# Mutations in a minibinder against an Evansella SRPBCC domain-containing protein

The target was an SRPBCC domain-containing protein from Evansella, possibly a single domain of it.

Target sequence: MSDQPFVYEVYINAAPEELWRAMTDGEYTKKVVGAREYRSEWKTGATIESWMENGNIDGRGKILKIEPPELLVYNWNDIHLGDELEPSVITYKIEKTDSENVVKLTVTHENLLGRNTEFWPIVISDIKSYMETGKSMFGQPGSNFG

Starting binder sequence: GADEELKELEEFLEALLEFQEKNPKKAYLTLPMLLGLESGFDVLLEKKEEFESEESYEKAESLLRQVDAQIEIMIEKVKEQARREKRGEKPN

Modelled complex:
């Protein structure tokens, strides 16, 4: 059912600190598919928001746990859902591997309540491309879902 | 220039609408991209003097209205999907 967590694991040729910055620093987050600048004080209890170039906010949540460069847990809701759903919970976990400069990224998305998870592979693939080549691999959005 | 950017935004919108038509039960998945398009059109329209003609500026305004209408529709579809999942129902 929709209560099952979504889990996505990927290996990225990057140092843990580099990947952490790409996922938490607004200058980096706006360079991947979705073009959102994530803003937060990046500490437990802080608000986290996604900002668009036109100045609109389309998502908001709170950081539940943060241990740079290894762990980020936050709850999240799209602004447009208002009171319709309880927040989901997103976890990013970055683990070193036996290979120097290769990390494992695990994304977990819980309390889904009908939220779509199909966007995760696209976003994570784009982050991986950016980390490994310096360039986003983002294609035409329609062609990426076909 | 502004007209080139307009063409790119229009092509993106056309791709999203085609996806919705081919995937009606998954149409609501386009909402994040429609919001990004709205942002792109808002920024583009701030550059009125960079448009090649009044006609191309008016086209951008028309497309933004279309995007905004689509956003309203998709927001309601996302909410309906969430309510159905909360009750244990399947989407229509």
């Amino acid at each position: 059912m929709s209560d099952q967590p979504f889990v996505y694991e990927v290996y990225i040729n990057a140092a843990p600190e580099e990947l952490w910055r790409a996922m938490t620093d607004g200058e980096y987050t706006k360079k991947v598919v979705g073009a959102r600048e994530y803003r937060s004080e990046w500490k437990t209890g802080a608000t986290i928001e996604s900002w668009m170039e036109n100045g609109n906010i389309d998502g908001r949540g709170k950081i539940l746990k943060i241990e740079p460069p290894e762990l980020l847990v936050y709850n999240w809701n799209d602004i447009h859902l208002g009171d319709e759903l309880e927040p989901s919970v997103i976890t990013y976990k970055i683990e070193k591997t036996d290979s120097e400069n290769v990390v494992k990224l695990t994304v977990t998305h819980e309390n889904l309540l009908g939220r779509n998870t199909e966007f995760w592979p696209i976003v994570i693939s784009d982050i991986k491309s950016y980390m490994e080549t310096g360039k986003s691999m983002f294609g035409q959005p329609g062609s990426n879902f076909g | 220039g502004a007209d080139e950017e307009l063409k790119e935004l229009e092509e993106f919108l056309e791709a999203l609408l085609e996806f919705q038509e081919k995937n009606p039960k998954k149409a609501y998945l386009t909402l994040p991209m429609l919001l990004g398009l709205e942002s792109g059109f808002d920024v583009l329209l701030e550059k009125k003097e960079e448009f090649e003609s009044e006609e191309s500026y008016e086209k951008a305004e028309s497309l933004l209205r279309q995007v905004d209408a689509q956003i309203e529709i998709m927001i309601e579809k996302v909410k309906e999907q969430a309510r159905r999942e909360k009750r244990g129902e399947k989407p229509n």

All structures and binding effects described here were computed, not measured.

(1) F12A and D42H replaced Phe12, which lay against target Pro141, and Asp42, which hydrogen-bonded to target Asn54. Computationally, the mutant bound far less favorably than the baseline, the starting design. It could not be placed reliably on the target, so the structure offered no explanation.

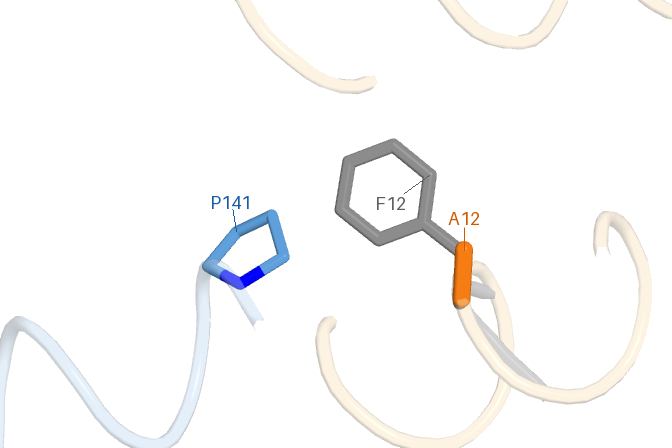
F12A near target Pro141, overlaid on the earlier pose, with the old side chain gray, the new one orange and target residues blue. Throughout, dashed lines are the polar contacts of just the one model drawn; the description keeps to bonds found in a majority of the models.

(2) Y28N, L35Q and K79I altered Tyr28, which grazed target Asn116; Leu35, which rested on target His80; and Lys79, which met target Leu81 and Glu84. The complex was predicted to be looser. Asn28 hydrogen-bonded to Asn116 and Ile79 kept both neighbors, but Gln35 made only glancing contacts. Lost packing may have outweighed the new bond.

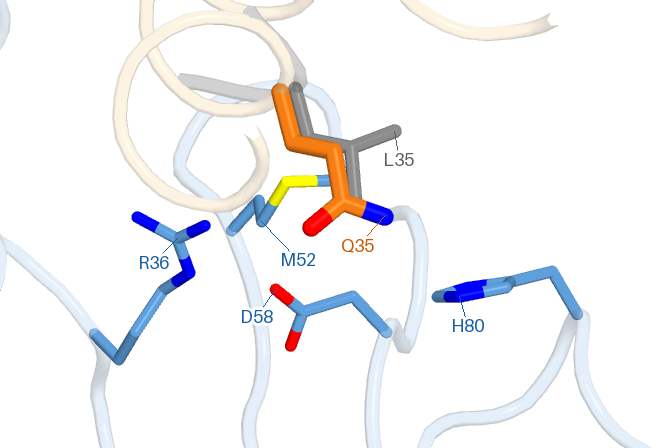
L35Q with target Arg36, Met52, Asp58 and His80.

(3) F19L, L29Y and S39R changed Phe19, which had no stable contact; Leu29, which touched target Asn116; and Ser39, which hydrogen-bonded to the target backbone at Glu53 and Asn54. Recognition was expected to deteriorate sharply. No reliable pose emerged, though arginine plausibly could not fit where serine had approached the backbone so closely.

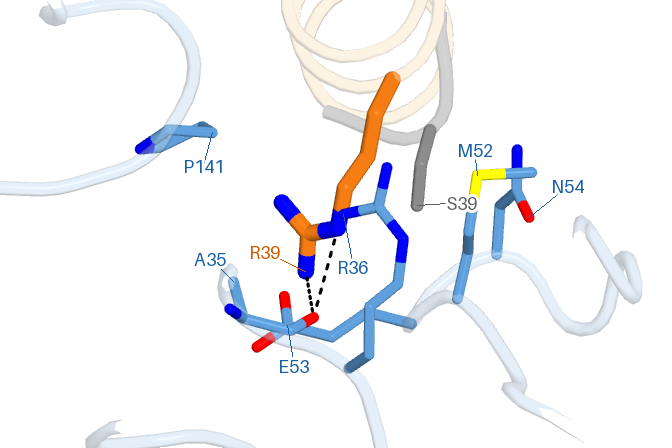
S39R with target Met52, Glu53 and Asn54.

(4) M33Q, G40D and I75V replaced Met33, which lay on target Phe119 and Phe145; Gly40, which lacked a stable contact; and Ile75, which met target His80. In the model, this mutant bound more favorably and became the baseline. The pose shifted and Val75 retained His80, but Gln33 lost its aromatic partners and Asp40 approached the like-charged target Glu53. These contacts did not explain the gain.

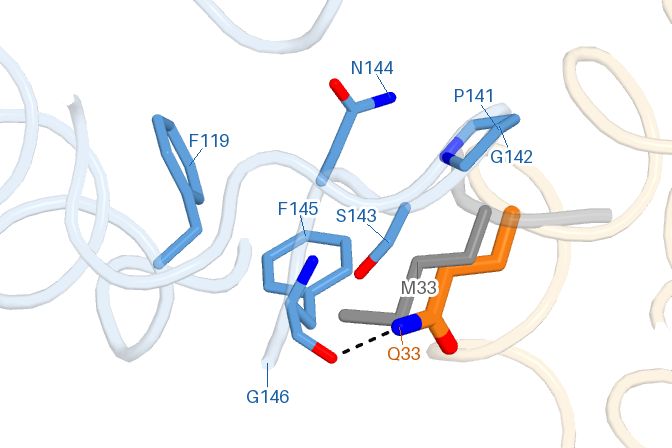
M33Q with target Phe119 and Phe145.

(5) T30V, L35V and E38Q changed Thr30, which had no lasting contact; Leu35, which rested on target Met52 and His80; and Glu38, which grazed target Asn54 and Asn56. The complex was likely looser, by prediction. All three positions kept their contact patterns, leaving the cause unclear.

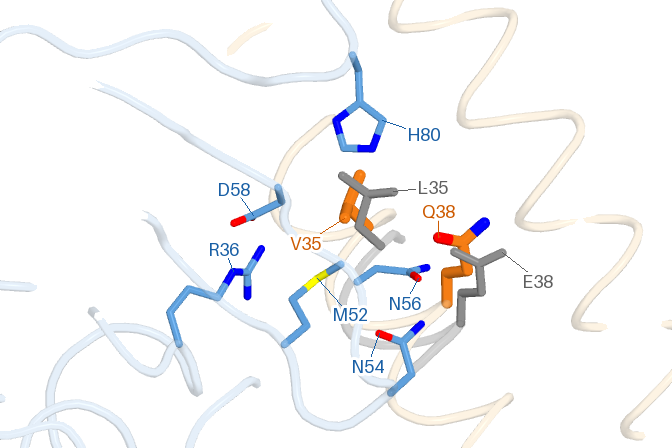
L35V and E38Q with target Met52, Asn54, Asn56 and His80.

(6) P32F was paired with E38Q. Pro32 formed a backbone hydrogen bond to target Arg36, while Glu38 remained marginal. Recognition was predicted to improve, and this mutant became the baseline. Phe32 kept the bond and packed against target Gly34, Arg36 and Phe119. The pose shifted, and binder Tyr28 gained a hydrogen bond to target Asp78. Burial of the new ring was a plausible cause, although it was not tested alone.

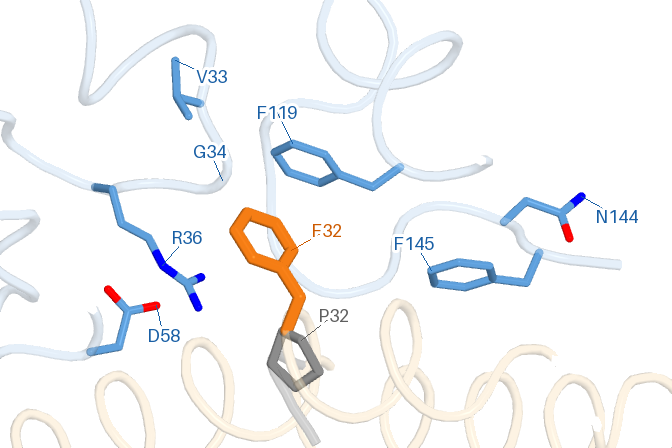
P32F with target Gly34, Arg36 and Phe119.

(7) L31K and R83Q replaced Leu31, which brushed target Leu81, and Arg83, which formed a salt bridge with target Glu84. Computationally, the mutant bound less favorably. Lys31 paired with target Asp78, but Gln83 could not keep the original bridge, and binder Tyr28 and Leu29 lost backbone hydrogen bonds to target Asn116. The new ion pair apparently did not compensate.

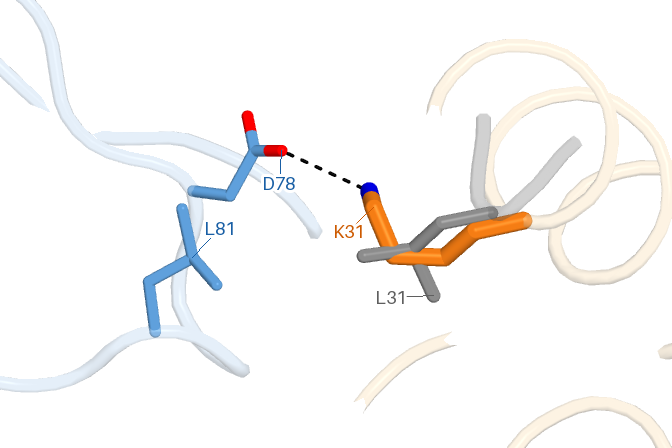
L31K with target Asp78 and Leu81.

(8) L9F and F12K altered Leu9, which grazed target Pro141, and Phe12, which lay on target Pro141 and Phe145. The modelled complex was about as tight as the baseline. Phe9 made no lasting contact, and Lys12 met target Gln140, suggesting that an aromatic ring was dispensable there.

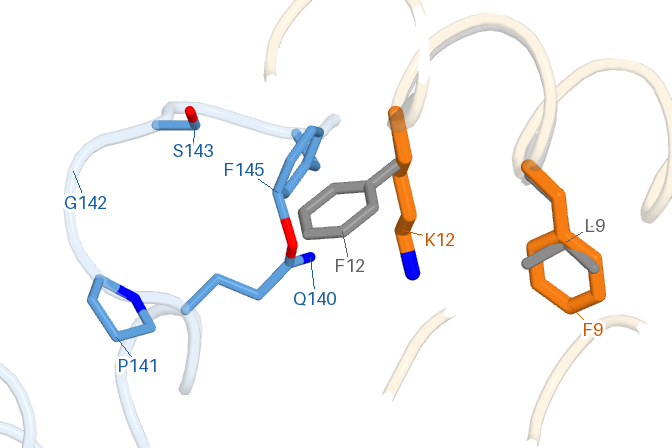
F12K and L9F with target Gln140, Pro141 and Phe145.

(9) E8T and S39L changed Glu8, which had no stable contact, and Ser39, the partner of the target backbone at Glu53 and Asn54. Recognition was expected to deteriorate greatly. Leu39 packed there without hydrogen bonding, and binder Phe32 lost its bond to target Arg36. As Thr8 also lacked contacts, replacing the small hydroxyl side chain was the likelier cause.

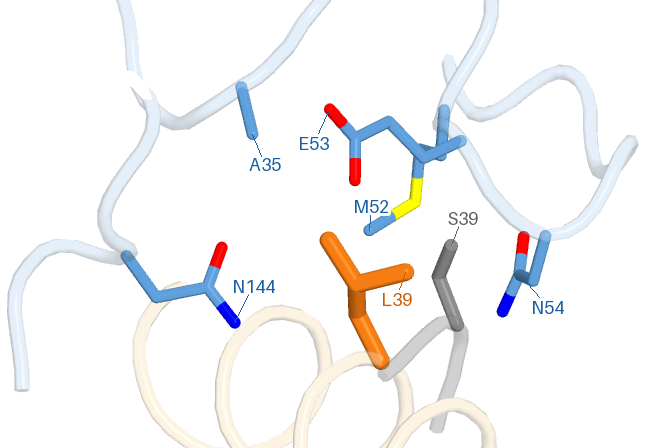
S39L with target Met52, Glu53 and Asn54.

(10) L35F and V78A replaced Leu35, on target Met52 and His80, and Val78, on target Leu81. Computed binding was far less favorable. Phe35 kept both partners, but Ala78 scarcely reached Leu81, and binder Tyr28 lost target Asp78. Crowding by the rigid ring, reduced packing by alanine, or both could have been responsible.

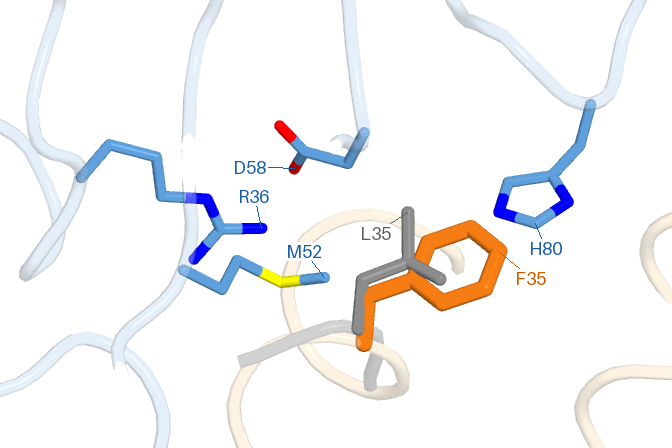
L35F with target Met52 and His80.

(11) A15Q, L31I and Q81I changed Ala15, which had no stable contact; Leu31, which brushed target Leu81; and Gln81, which lay on target Gly114. The predicted complex was about as tight as before. Contacts were unchanged, consistent with tolerant peripheral positions.

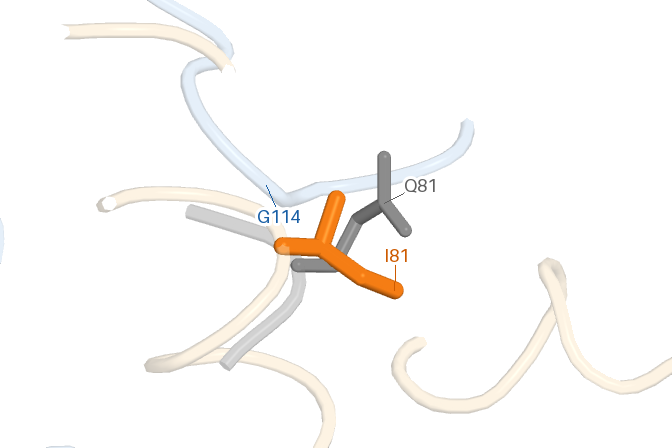
Q81I with target Gly114.

(12) L35K and V78F again replaced Leu35, on target Met52 and His80, and Val78, on target Leu81. Recognition was expected to continue essentially unaltered. In a shifted pose, Lys35 retained Met52, formed a salt bridge with target Asp58 and hydrogen-bonded to His80, while Phe78 made only slight contact. The gains may have been offset by the loss of binder Lys26's salt bridge to target Glu118 and some Tyr28 contacts.

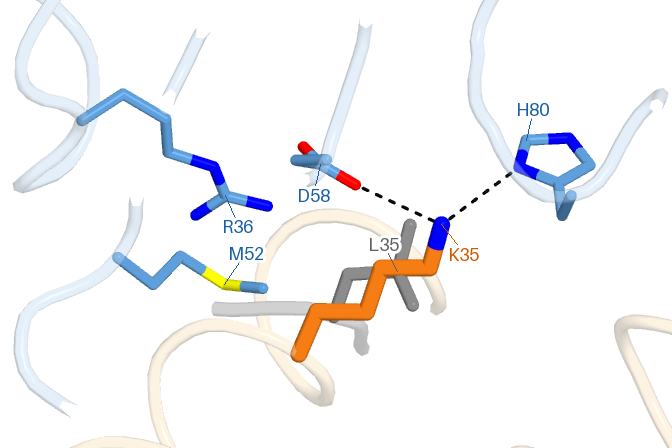
L35K with target Met52, Asp58 and His80.

(13) K25L and V78T altered Lys25, which grazed target Asn116, and Val78, on target Leu81. Computationally, the mutant bound comparably to the baseline. Leu25 made no stable contact, and Thr78 kept Leu81, probably because threonine shares valine's branched shape.

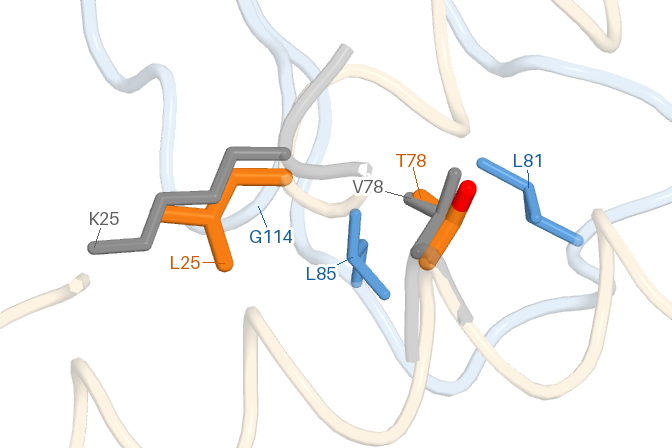
V78T and K25L with target Leu81, Leu85 and Gly114.

(14) L29Y and V78Y replaced Leu29, which packed against target Phe119 and Ile122 and bonded through its backbone to target Asn116, and Val78, on target Leu81. The complex was predicted to be looser. Tyr29 reached target Val33 and Phe145, and Tyr78 hydrogen-bonded to the Asn116 backbone. However, binder positions 28 and 29 lost their bonds to Asn116, and Lys26 its salt bridge, suggesting that the added bulk disturbed this region.

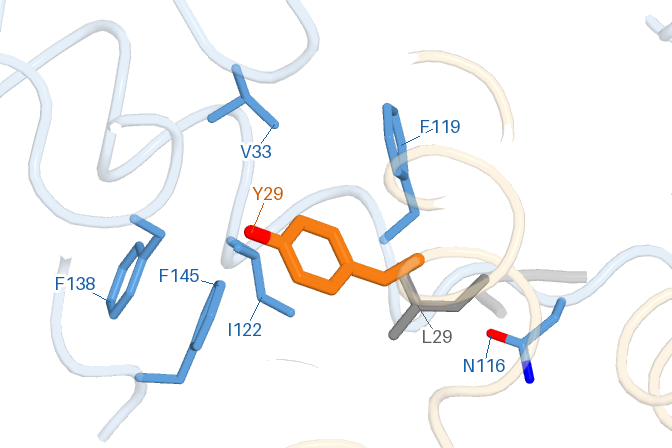
L29Y with target Val33, Asn116, Phe119, Ile122 and Phe145.

(15) K26F and L35A changed Lys26, the salt-bridge partner of target Glu118, and Leu35, on target Met52 and His80. Recognition was expected to remain much the same. Phe26 still lay against Glu118, and Ala35 made only light contacts. Binder Leu31 gained packing on target His80 and Leu81, perhaps compensating.

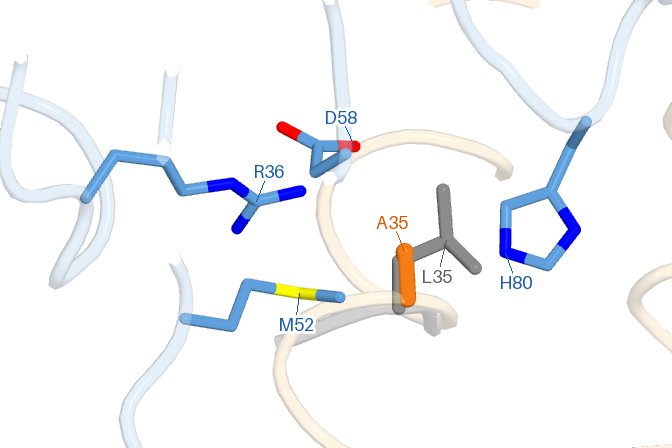
L35A with target Arg36, Met52, Asp58 and His80.

(16) Y28K and R83F replaced Tyr28, which hydrogen-bonded to target Asp78 and touched target Leu81, Arg115 and Asn116, and Arg83, paired with target Glu84. Modelled binding was less favorable. Lys28 formed a salt bridge with Asp78 but covered less of the target, and Phe83 had no stable partner. Either loss could have contributed.

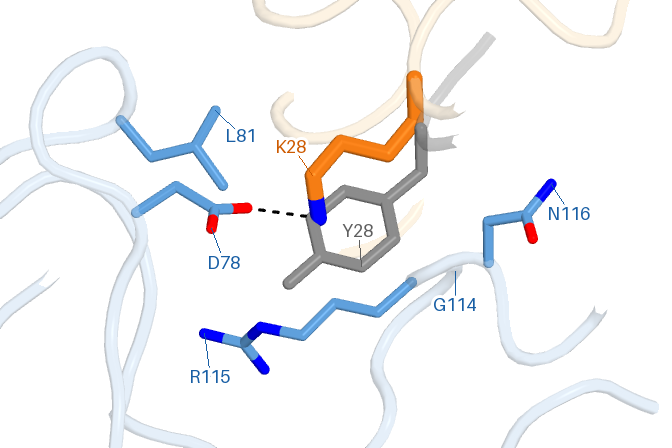
Y28K with target Asp78, Leu81, Arg115 and Asn116.

(17) F19Y and L35V altered Phe19, which lacked a stable contact, and Leu35, on target Met52 and His80. The predicted complex was tighter, and this mutant became the baseline. Tyr19 packed against target Phe145, Val35 met target Met52 and Asp58, and binder Ile71 reached His80. The new aromatic contact may have helped. L35V had also appeared in the less favorable mutant 5, so valine alone could not be credited.

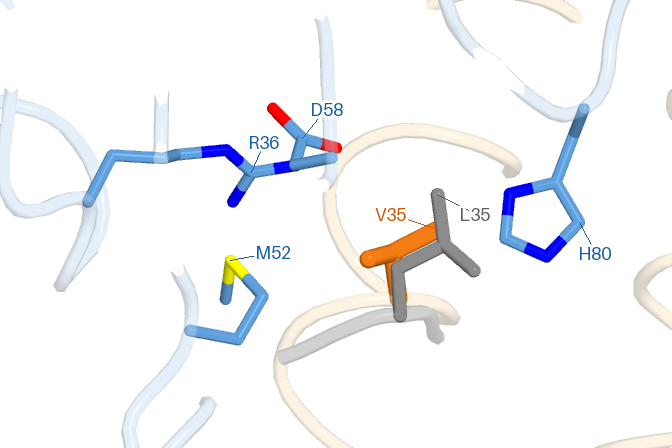
L35V with target Met52, Asp58 and His80.

(18) Y28K and D42H replaced Tyr28, which now also touched target Phe119, and Asp42, hydrogen-bonded to target Asn54. Recognition was expected to deteriorate sharply. His42 kept that bond, and Lys28 paired with target Asp78 but lost the ring's broad packing. That loss probably mattered, although D42H had also accompanied the steep decline of mutant 1.

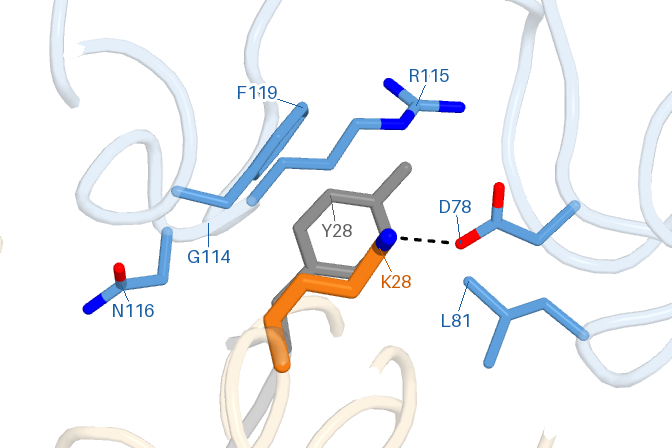
Y28K with target Asp78, Leu81, Asn116 and Phe119.

The best design was mutant 17, predicted to bind far better than the starting design. It carried F19Y, P32F, M33Q, L35V, E38Q, G40D and I75V.

Final binder sequence: GADEELKELEEFLEALLEYQEKNPKKAYLTLFQLVGLQSDFDVLLEKKEEFESEESYEKAESLLRQVDAQIEIMVEKVKEQARREKRGEKPN

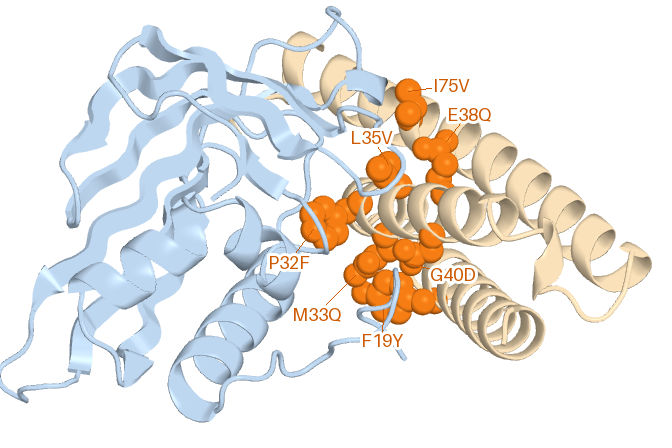
The final complex, with the target pale blue, the binder pale orange and side chains differing from the start shown as orange spheres.

The predictions favored an interface centered on the binder's second helix, although no mutation was tested alone. They favored Tyr28 spanning target Asp78, Leu81 and Asn116, with Leu29 and Phe32 against target Phe119. Further along, they favored a small hydrogen-bonding Ser39 at the backbone of target Glu53 and Asn54, and Asp42 beside Asn54. Binder position 35 accepted alanine, valine, leucine or lysine, depending on context.

On the third helix, the models favored compact branched residues at positions 75 and 78, facing target His80 and Leu81, and Arg83 paired with target Glu84. On the first, Tyr19 added contact with target Phe145. The predictions argued against bulky residues at binder position 39, lysine or asparagine at 28, tyrosine at 29, histidine at 42 and loss of the charge at 83, and possibly against phenylalanine at 35 or alanine at 78.